Mutations in an antibody Fv modelled against an anti-sigma factor antagonist

Target, an anti-sigma factor antagonist or one domain of it: MALPQLNVHRHDRNTHALLTLAGEIDLTTAPLVRAALTECLRDGIRTVDVDLTAITFCDGSGLNAFLTAYQIAHEAGTTVQLHHPPPPTARVIEITGSGFLLHELHALPRTPAARRVPAASGGAL

Starting Fv: VH: QVQLVQSGAEVKKPGASVKVSCETSGYNFTTRRLSWVRQAPGHGLEWMGWILPAGDVENYAQKLQGRVTMTTDTSTSTAYMELRSLRSDDTAVYYCARMHKKDFALDYWGQGTLVTVSS VL: DIQMTQSPSSVSASVGDRVTITCRASQGIDNFLAWFQHKPGKAPKLLIYAASNLQSGVPSRFSGSGSGTDFTLTISSLQPEDFATYYCQQSATSKLTFGQGTRLEIK

A model of the two together, with the target as the first chain:
Amino acid sequence: MALPQLNVHRHDRNTHALLTLAGEIDLTTAPLVRAALTECLRDGIRTVDVDLTAITFCDGSGLNAFLTAYQIAHEAGTTVQLHHPPPPTARVIEITGSGFLLHELHALPRTPAARRVPAASGGAL
Amino acid sequence: QVQLVQSGAEVKKPGASVKVSCETSGYNFTTRRLSWVRQAPGHGLEWMGWILPAGDVENYAQKLQGRVTMTTDTSTSTAYMELRSLRSDDTAVYYCARMHKKDFALDYWGQGTLVTVSS
Amino acid sequence: DIQMTQSPSSVSASVGDRVTITCRASQGIDNFLAWFQHKPGKAPKLLIYAASNLQSGVPSRFSGSGSGTDFTLTISSLQPEDFATYYCQQSATSKLTFGQGTRLEIK
């Protein structure tokens, strides 16, 4: 019996979720990441930080399959940020035109600021 | 300019189902969560659940799990709430309300739909 | 689920009075707290969002304060149109929760 090639672990703090991914991101494992993001939406999460430290493989097909769920999250007001991609994974992200996901990749990771709601900015609309 | 317009009052018998509609205009329907809230006579406001049309994602109040279904029709920018196995204590005014993307405040409300459940 | 407890259940007051209504959450909710006004036959109306921000079109006599577990809605000088039921509501978790309401009546 084959074990999953990708493990997704979620840790929540109020409206903030940390997703820790370990293993491979390709077309066969991308549904696990998509499902995790969908559950974050179902749970009303406002900020998702994705830790890629333990990713051992990522191809363009896997990344593209993820991007649909990312787009839905962003349009609904959920921020998704990627952290600590190993160099091969970072190159795939850049080559596929997904560099906009690389928030904070060149800086030390921040403690997620999950406890704040931005003041006033959308409430009047 | 934002408007939420609900379907008309309904009278139902116990055990039946009801489906209330909420037609929206003046904003991007697919990217905003929409809540349903009810108020029984003599009681406070009770949150029932919300739906996000994009991604077809919903979250229901625990006490209503299994009896409520929320759906949308994006071609008409309309949300629906169906409550099944009605009981007399489901008699209430039912509201739809739009949720702010970040703080989830219920900033625009429909006019309300009275549902009466009587034997 | 987070429980929201309002106090008092009702209050009688005169036009011109200062009124305070409190709301307590069963756990910390940061500033994910809104206040609503509800009159019979009308839809609820958002007054305050994110604990302290006044919704557009709401008179400045309304104000909100607090964070964490304890929150207050204040009406600085009561007007005839302010007699209504007031609700707090938390949005810090996946399931939204209203307080039981505070009825503000004419003395």

HC and LC mark the antibody's heavy and light chains, numbered sequentially along each chain; unmarked residues belong to the target. Nothing was measured: the complexes were predicted, and effects on binding were judged from computed assessments of their interfaces.

The site spanned two helical patches, Leu41 to Asp43 and Glu75 to Ala76, with the loop residues Gly44, Arg46 and Gly77 beside them. CDR-H2 lay against the helices, CDR-H3 reached the loops, and the light chain touched Thr15, Asp43 and Arg46. Each trial was compared with the parent sequence, the best design up to that point.

The first trial, HC p.Phe104Met in CDR-H3, was predicted to be harmful. Phenylalanine had packed against Gly44 and Arg46, whereas methionine reached only Arg46. The pose shifted, and LC Tyr49 lost its hold on Ala120. A flat ring probably covers the exposed backbone of a glycine better than a flexible chain does.

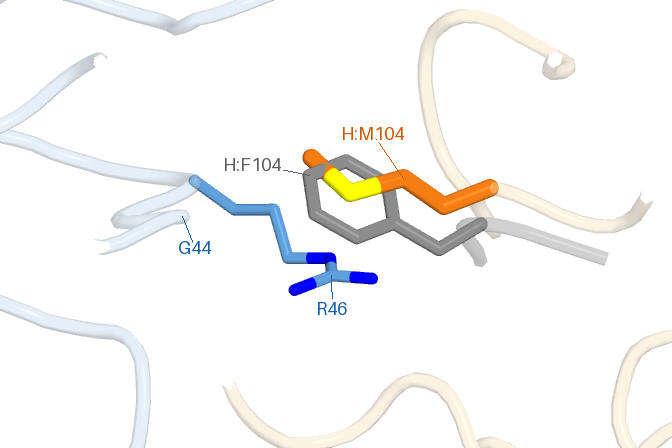
HC p.Phe104Met beside Gly44 and Arg46, with the old side chain gray, the new one orange and target residues blue. Each close-up shows one of several predicted models, with close polar atoms joined by dashes; the text counts only contacts that most of the models share.

With HC p.Leu52Pro and HC p.Lys102Asp together, computed binding fell sharply. HC Leu52 had rested on Ala76, and HC Lys102 had hydrogen-bonded to Arg46 and the Gly77 backbone. The mutant could not be placed reliably on the target. Proline may have distorted CDR-H2, or the reversed charge may have disrupted CDR-H3; the trial could not separate the two.

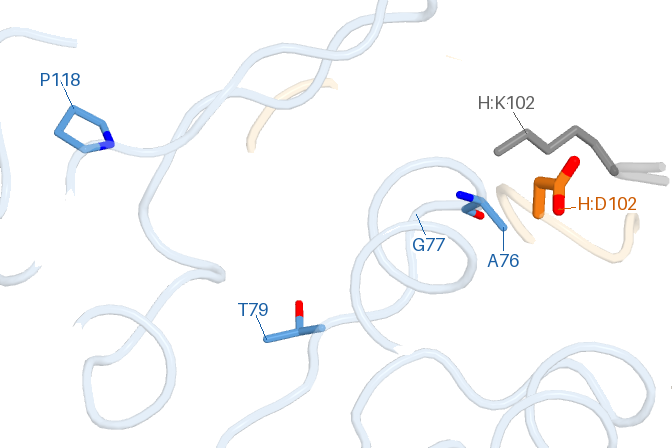
HC p.Lys102Asp with Ala76, Gly77, Thr79 and Pro118.

LC p.Ser56Gly, in CDR-L2, was predicted to be harmless but brought no gain. Neither residue had a lasting contact with the target. Added packing of HC Leu52 against Leu41 was not enough to displace the parent sequence.

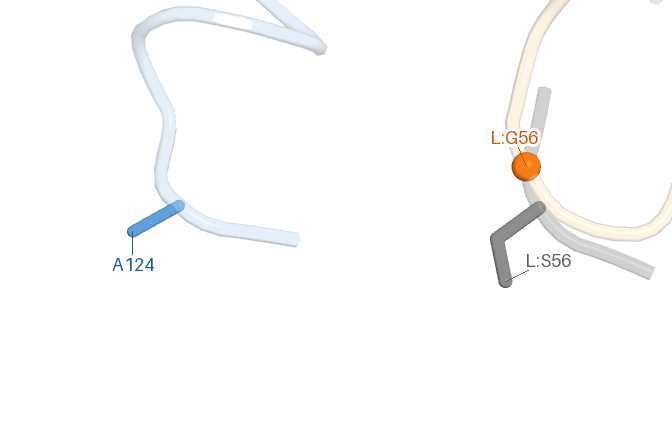
LC p.Ser56Gly near Ala124.

Combining HC p.Lys102Arg with LC p.Gly28Tyr raised computed binding, and both were carried forward. Arginine retained lysine's bonds, packed against Arg46, and added hydrogen bonds to the Arg46 backbone and the strand residues Thr47 and Thr79. Its broad guanidinium group can donate to several oxygens at once. In CDR-L1, glycine had grazed Asn14, while tyrosine found no regular partner. The pose moved, and LC Tyr49 left Ala120. The contacts pointed toward arginine as the cause, although neither mutation was tried alone.

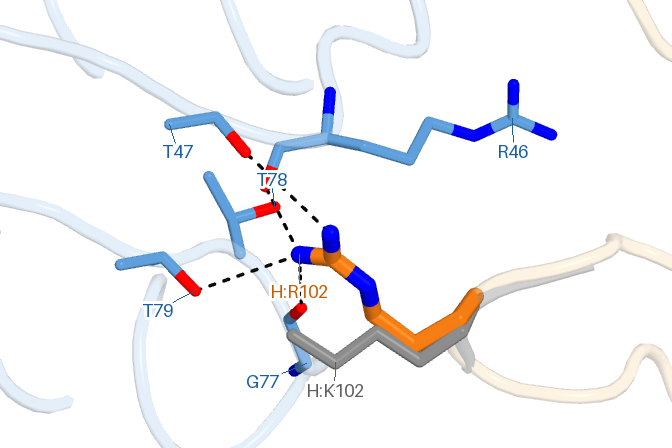
HC p.Lys102Arg with Arg46, Thr47, Gly77, Thr78 and Thr79, the old binder overlaid on the new pose.

HC p.Lys101Ala, also in CDR-H3, made the Fv less likely to bind, by the model. Lysine had hydrogen-bonded to the Glu75 backbone while lying against Ala76 and Gly77. Alanine lost the bond and only brushed those two residues, and the pose shifted. Carbonyls at the end of a helix often lack partners, which may explain the fit of a long, positively charged donor here.

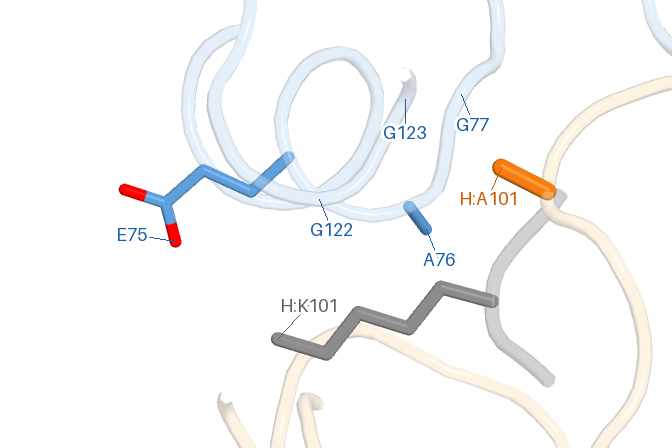
HC p.Lys101Ala with Glu75, Ala76, Gly77, Gly122 and Gly123.

Computed binding went down with the pair HC p.Lys101Asn and LC p.Ser91Lys. Asparagine preserved the packing on Ala76 and Gly77 but missed Glu75, perhaps because it was too short. In CDR-L3, lysine kept the same backbone bond to Arg46 as serine. As the pose changed, HC Arg102 lost Thr79 and LC Phe32 lost Arg46. Either mutation could have contributed.

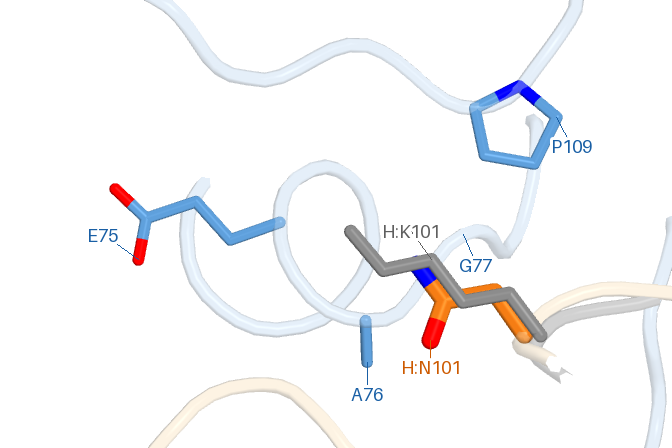
HC p.Lys101Asn with Glu75, Ala76, Gly77 and Pro109, the old binder overlaid on the new pose.

HC p.Lys101Leu was predicted to be very harmful. Leucine still packed on Ala76 and Gly77, but its side chain could not hydrogen-bond to Glu75, and neighbouring HC Arg102 lost its bond to Thr47. Every replacement for this lysine had given up the Glu75 bond, suggesting that packing alone was insufficient.

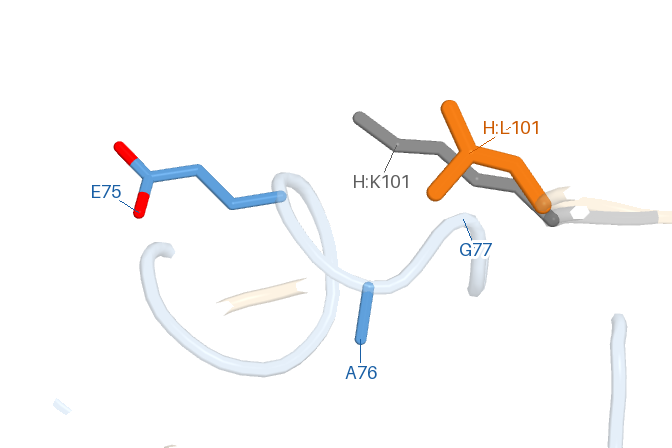
HC p.Lys101Leu with Glu75, Ala76 and Gly77.

HC p.Leu52Ile, in CDR-H2, produced a large drop in computed binding. Both isomers packed against Leu41 and Ala76, so the losses lay nearby: HC Thr31 left Glu75, and HC Lys101 lost both its Glu75 bond and its Ala76 packing. Branching closer to the backbone may have changed how the loops sat against that helix.

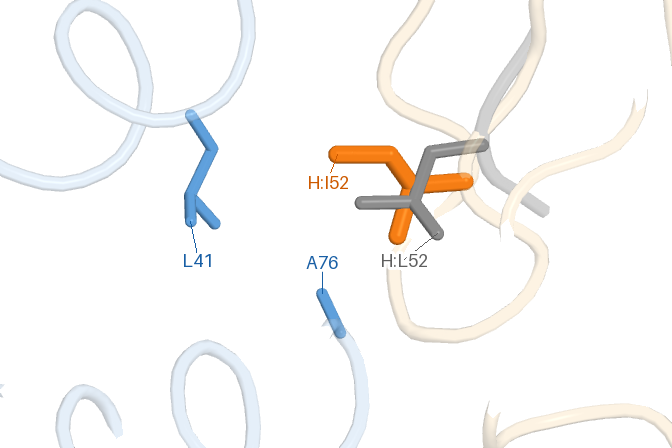
HC p.Leu52Ile with Leu41 and Ala76.

LC p.Ala92Gln, in CDR-L3, was predicted to be helpful and entered the parent sequence. Alanine had made only glancing contact with Thr15 and Arg46. Glutamine hydrogen-bonded to Asn14, and its backbone bonded to Arg46. A longer, neutral polar side chain appeared to suit this loop edge, and the gain belonged to a single mutation.

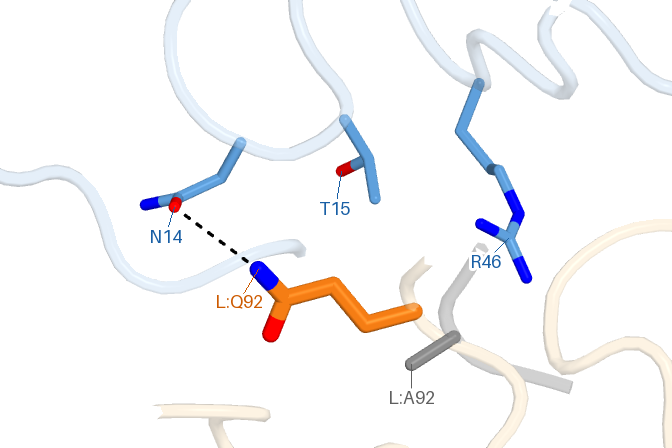
LC p.Ala92Gln with Asn14, Thr15 and Arg46.

After HC p.Arg32Leu in CDR-H1, the model rated the Fv less likely to bind. Neither side chain held a consistent target contact in this comparison, though HC Arg102 lost its bond to Thr79. The effect may have been indirect, and the contacts did not explain it further.

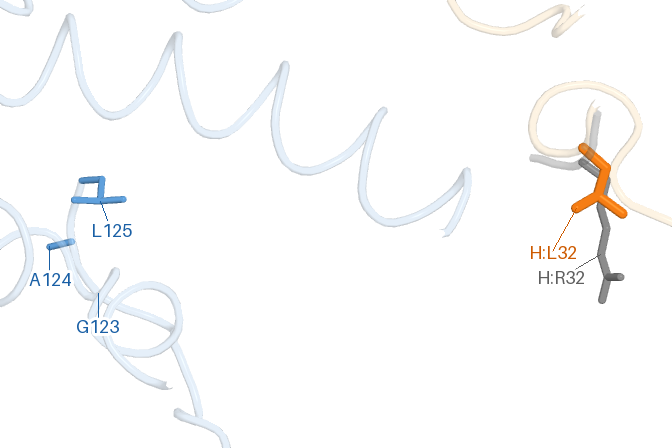
HC p.Arg32Leu near Gly123, Ala124 and Leu125.

Computed binding went up with HC p.Ala54Ile and LC p.Ser94Ala, and both were kept. In CDR-H2, alanine had scarcely reached Ile72, whereas isoleucine packed against Ile72 and Glu75. LC Ala94 sat against Asp43 as serine had. The pose adjusted, with HC Leu52 packing on Leu41. Fuller hydrophobic coverage of the helix was a plausible reason, but the two mutations were not separated.

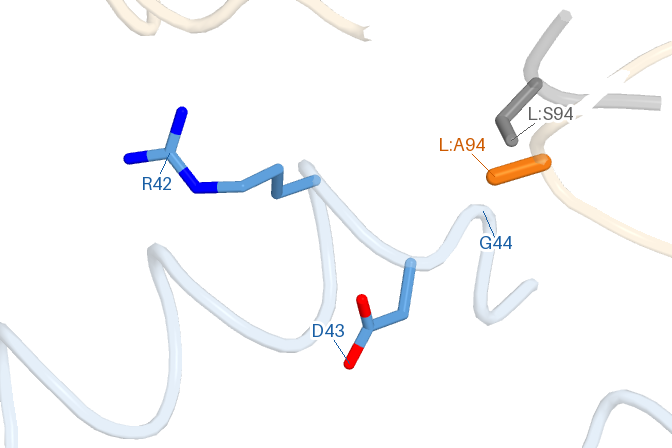
LC p.Ser94Ala with Arg42, Asp43 and Gly44.

HC p.Thr31Lys with HC p.Asp103Met left computed binding about level, and neither was retained. Lysine kept threonine's packing on Glu75 and added a salt bridge, while methionine, like aspartate, only skimmed Arg46. The pose shifted and HC Lys101 lost its Ala76 packing. That loss, or the cost of taking charged groups out of water, may have offset the salt bridge.

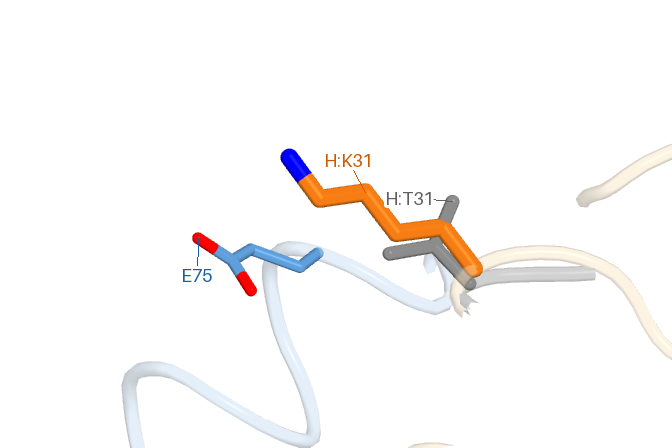
HC p.Thr31Lys with Glu75, the old binder overlaid on the new pose.

The aromatic exchanges HC p.Trp50Phe and LC p.Phe32Tyr were together predicted to be harmless, without improving on the parent sequence. The smaller HC ring still packed on Arg42. LC Tyr32 kept Thr15 and Arg46 but lost phenylalanine's contacts with Pro112 and Ala113, which suggested that those were dispensable.

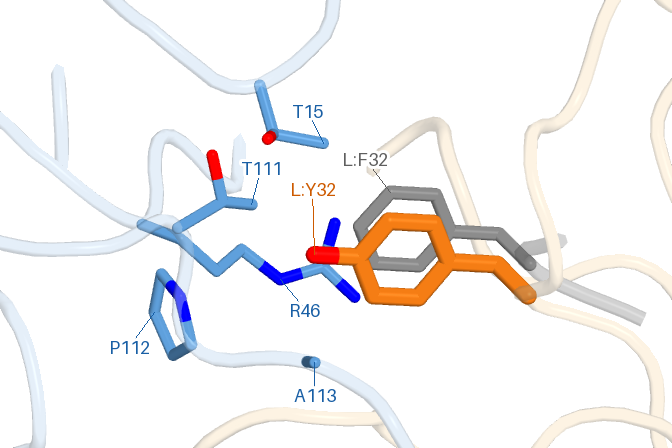
LC p.Phe32Tyr with Thr15, Arg46, Thr111, Pro112 and Ala113.

HC p.Asp103His made no clear difference to computed binding and was not kept. The pose moved, but histidine stayed at the fringe of Arg46, as aspartate had. The negative charge seemed to contribute little from this position.

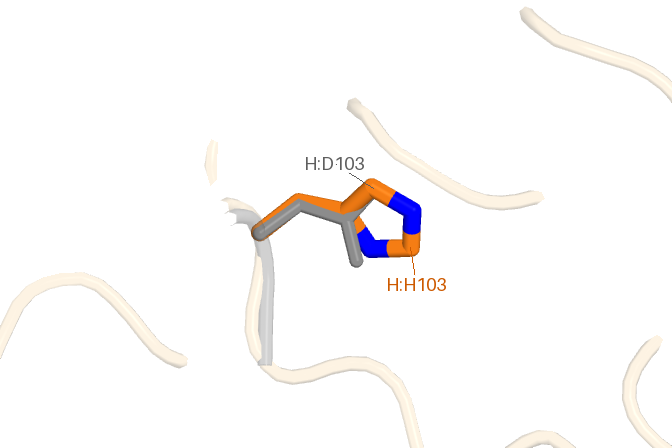
HC p.Asp103His, with the old binder overlaid on the new pose and no target residue close enough to draw.

The best design carried HC p.Ala54Ile, HC p.Lys102Arg, LC p.Gly28Tyr, LC p.Ala92Gln and LC p.Ser94Ala. By the model, it was far more likely to bind than the starting Fv, and its interface was confidently predicted.

Final Fv: VH: QVQLVQSGAEVKKPGASVKVSCETSGYNFTTRRLSWVRQAPGHGLEWMGWILPIGDVENYAQKLQGRVTMTTDTSTSTAYMELRSLRSDDTAVYYCARMHKRDFALDYWGQGTLVTVSS VL: DIQMTQSPSSVSASVGDRVTITCRASQYIDNFLAWFQHKPGKAPKLLIYAASNLQSGVPSRFSGSGSGTDFTLTISSLQPEDFATYYCQQSQTAKLTFGQGTRLEIK

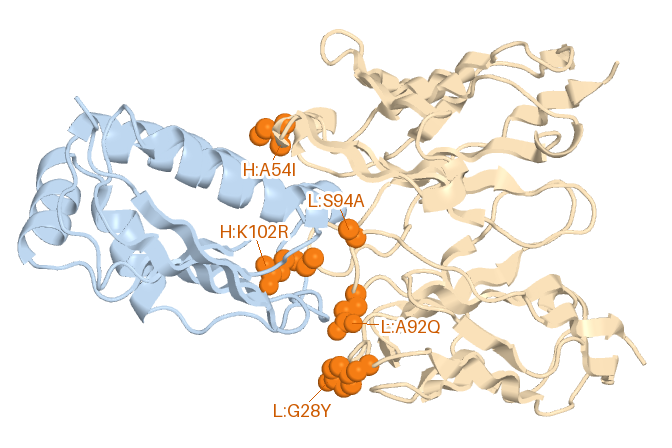
The whole final complex, with the target pale blue, the binder pale orange and side chains differing from the start as orange spheres.

The predictions favored long, positively charged donors in CDR-H3: HC Lys101 for the Glu75 backbone, and HC Arg102 for Arg46, Gly77 and Thr79. They also favored the ring of HC Phe104 over Gly44 and Arg46, the amide of LC Gln92 toward Asn14, and hydrophobic cover of the helices from HC Leu52 and HC Ile54. Support for HC Arg102 and HC Ile54 came only from paired mutations. Aromatic exchanges at HC 50 and LC 32 were tolerated together, while changes at HC 31, HC 103 and LC 56 offered no net gain. The predictions argued against shorter, uncharged residues at HC 101, methionine at HC 104, isoleucine at HC 52, leucine at HC 32, and the combination of HC Pro52 with HC Asp102.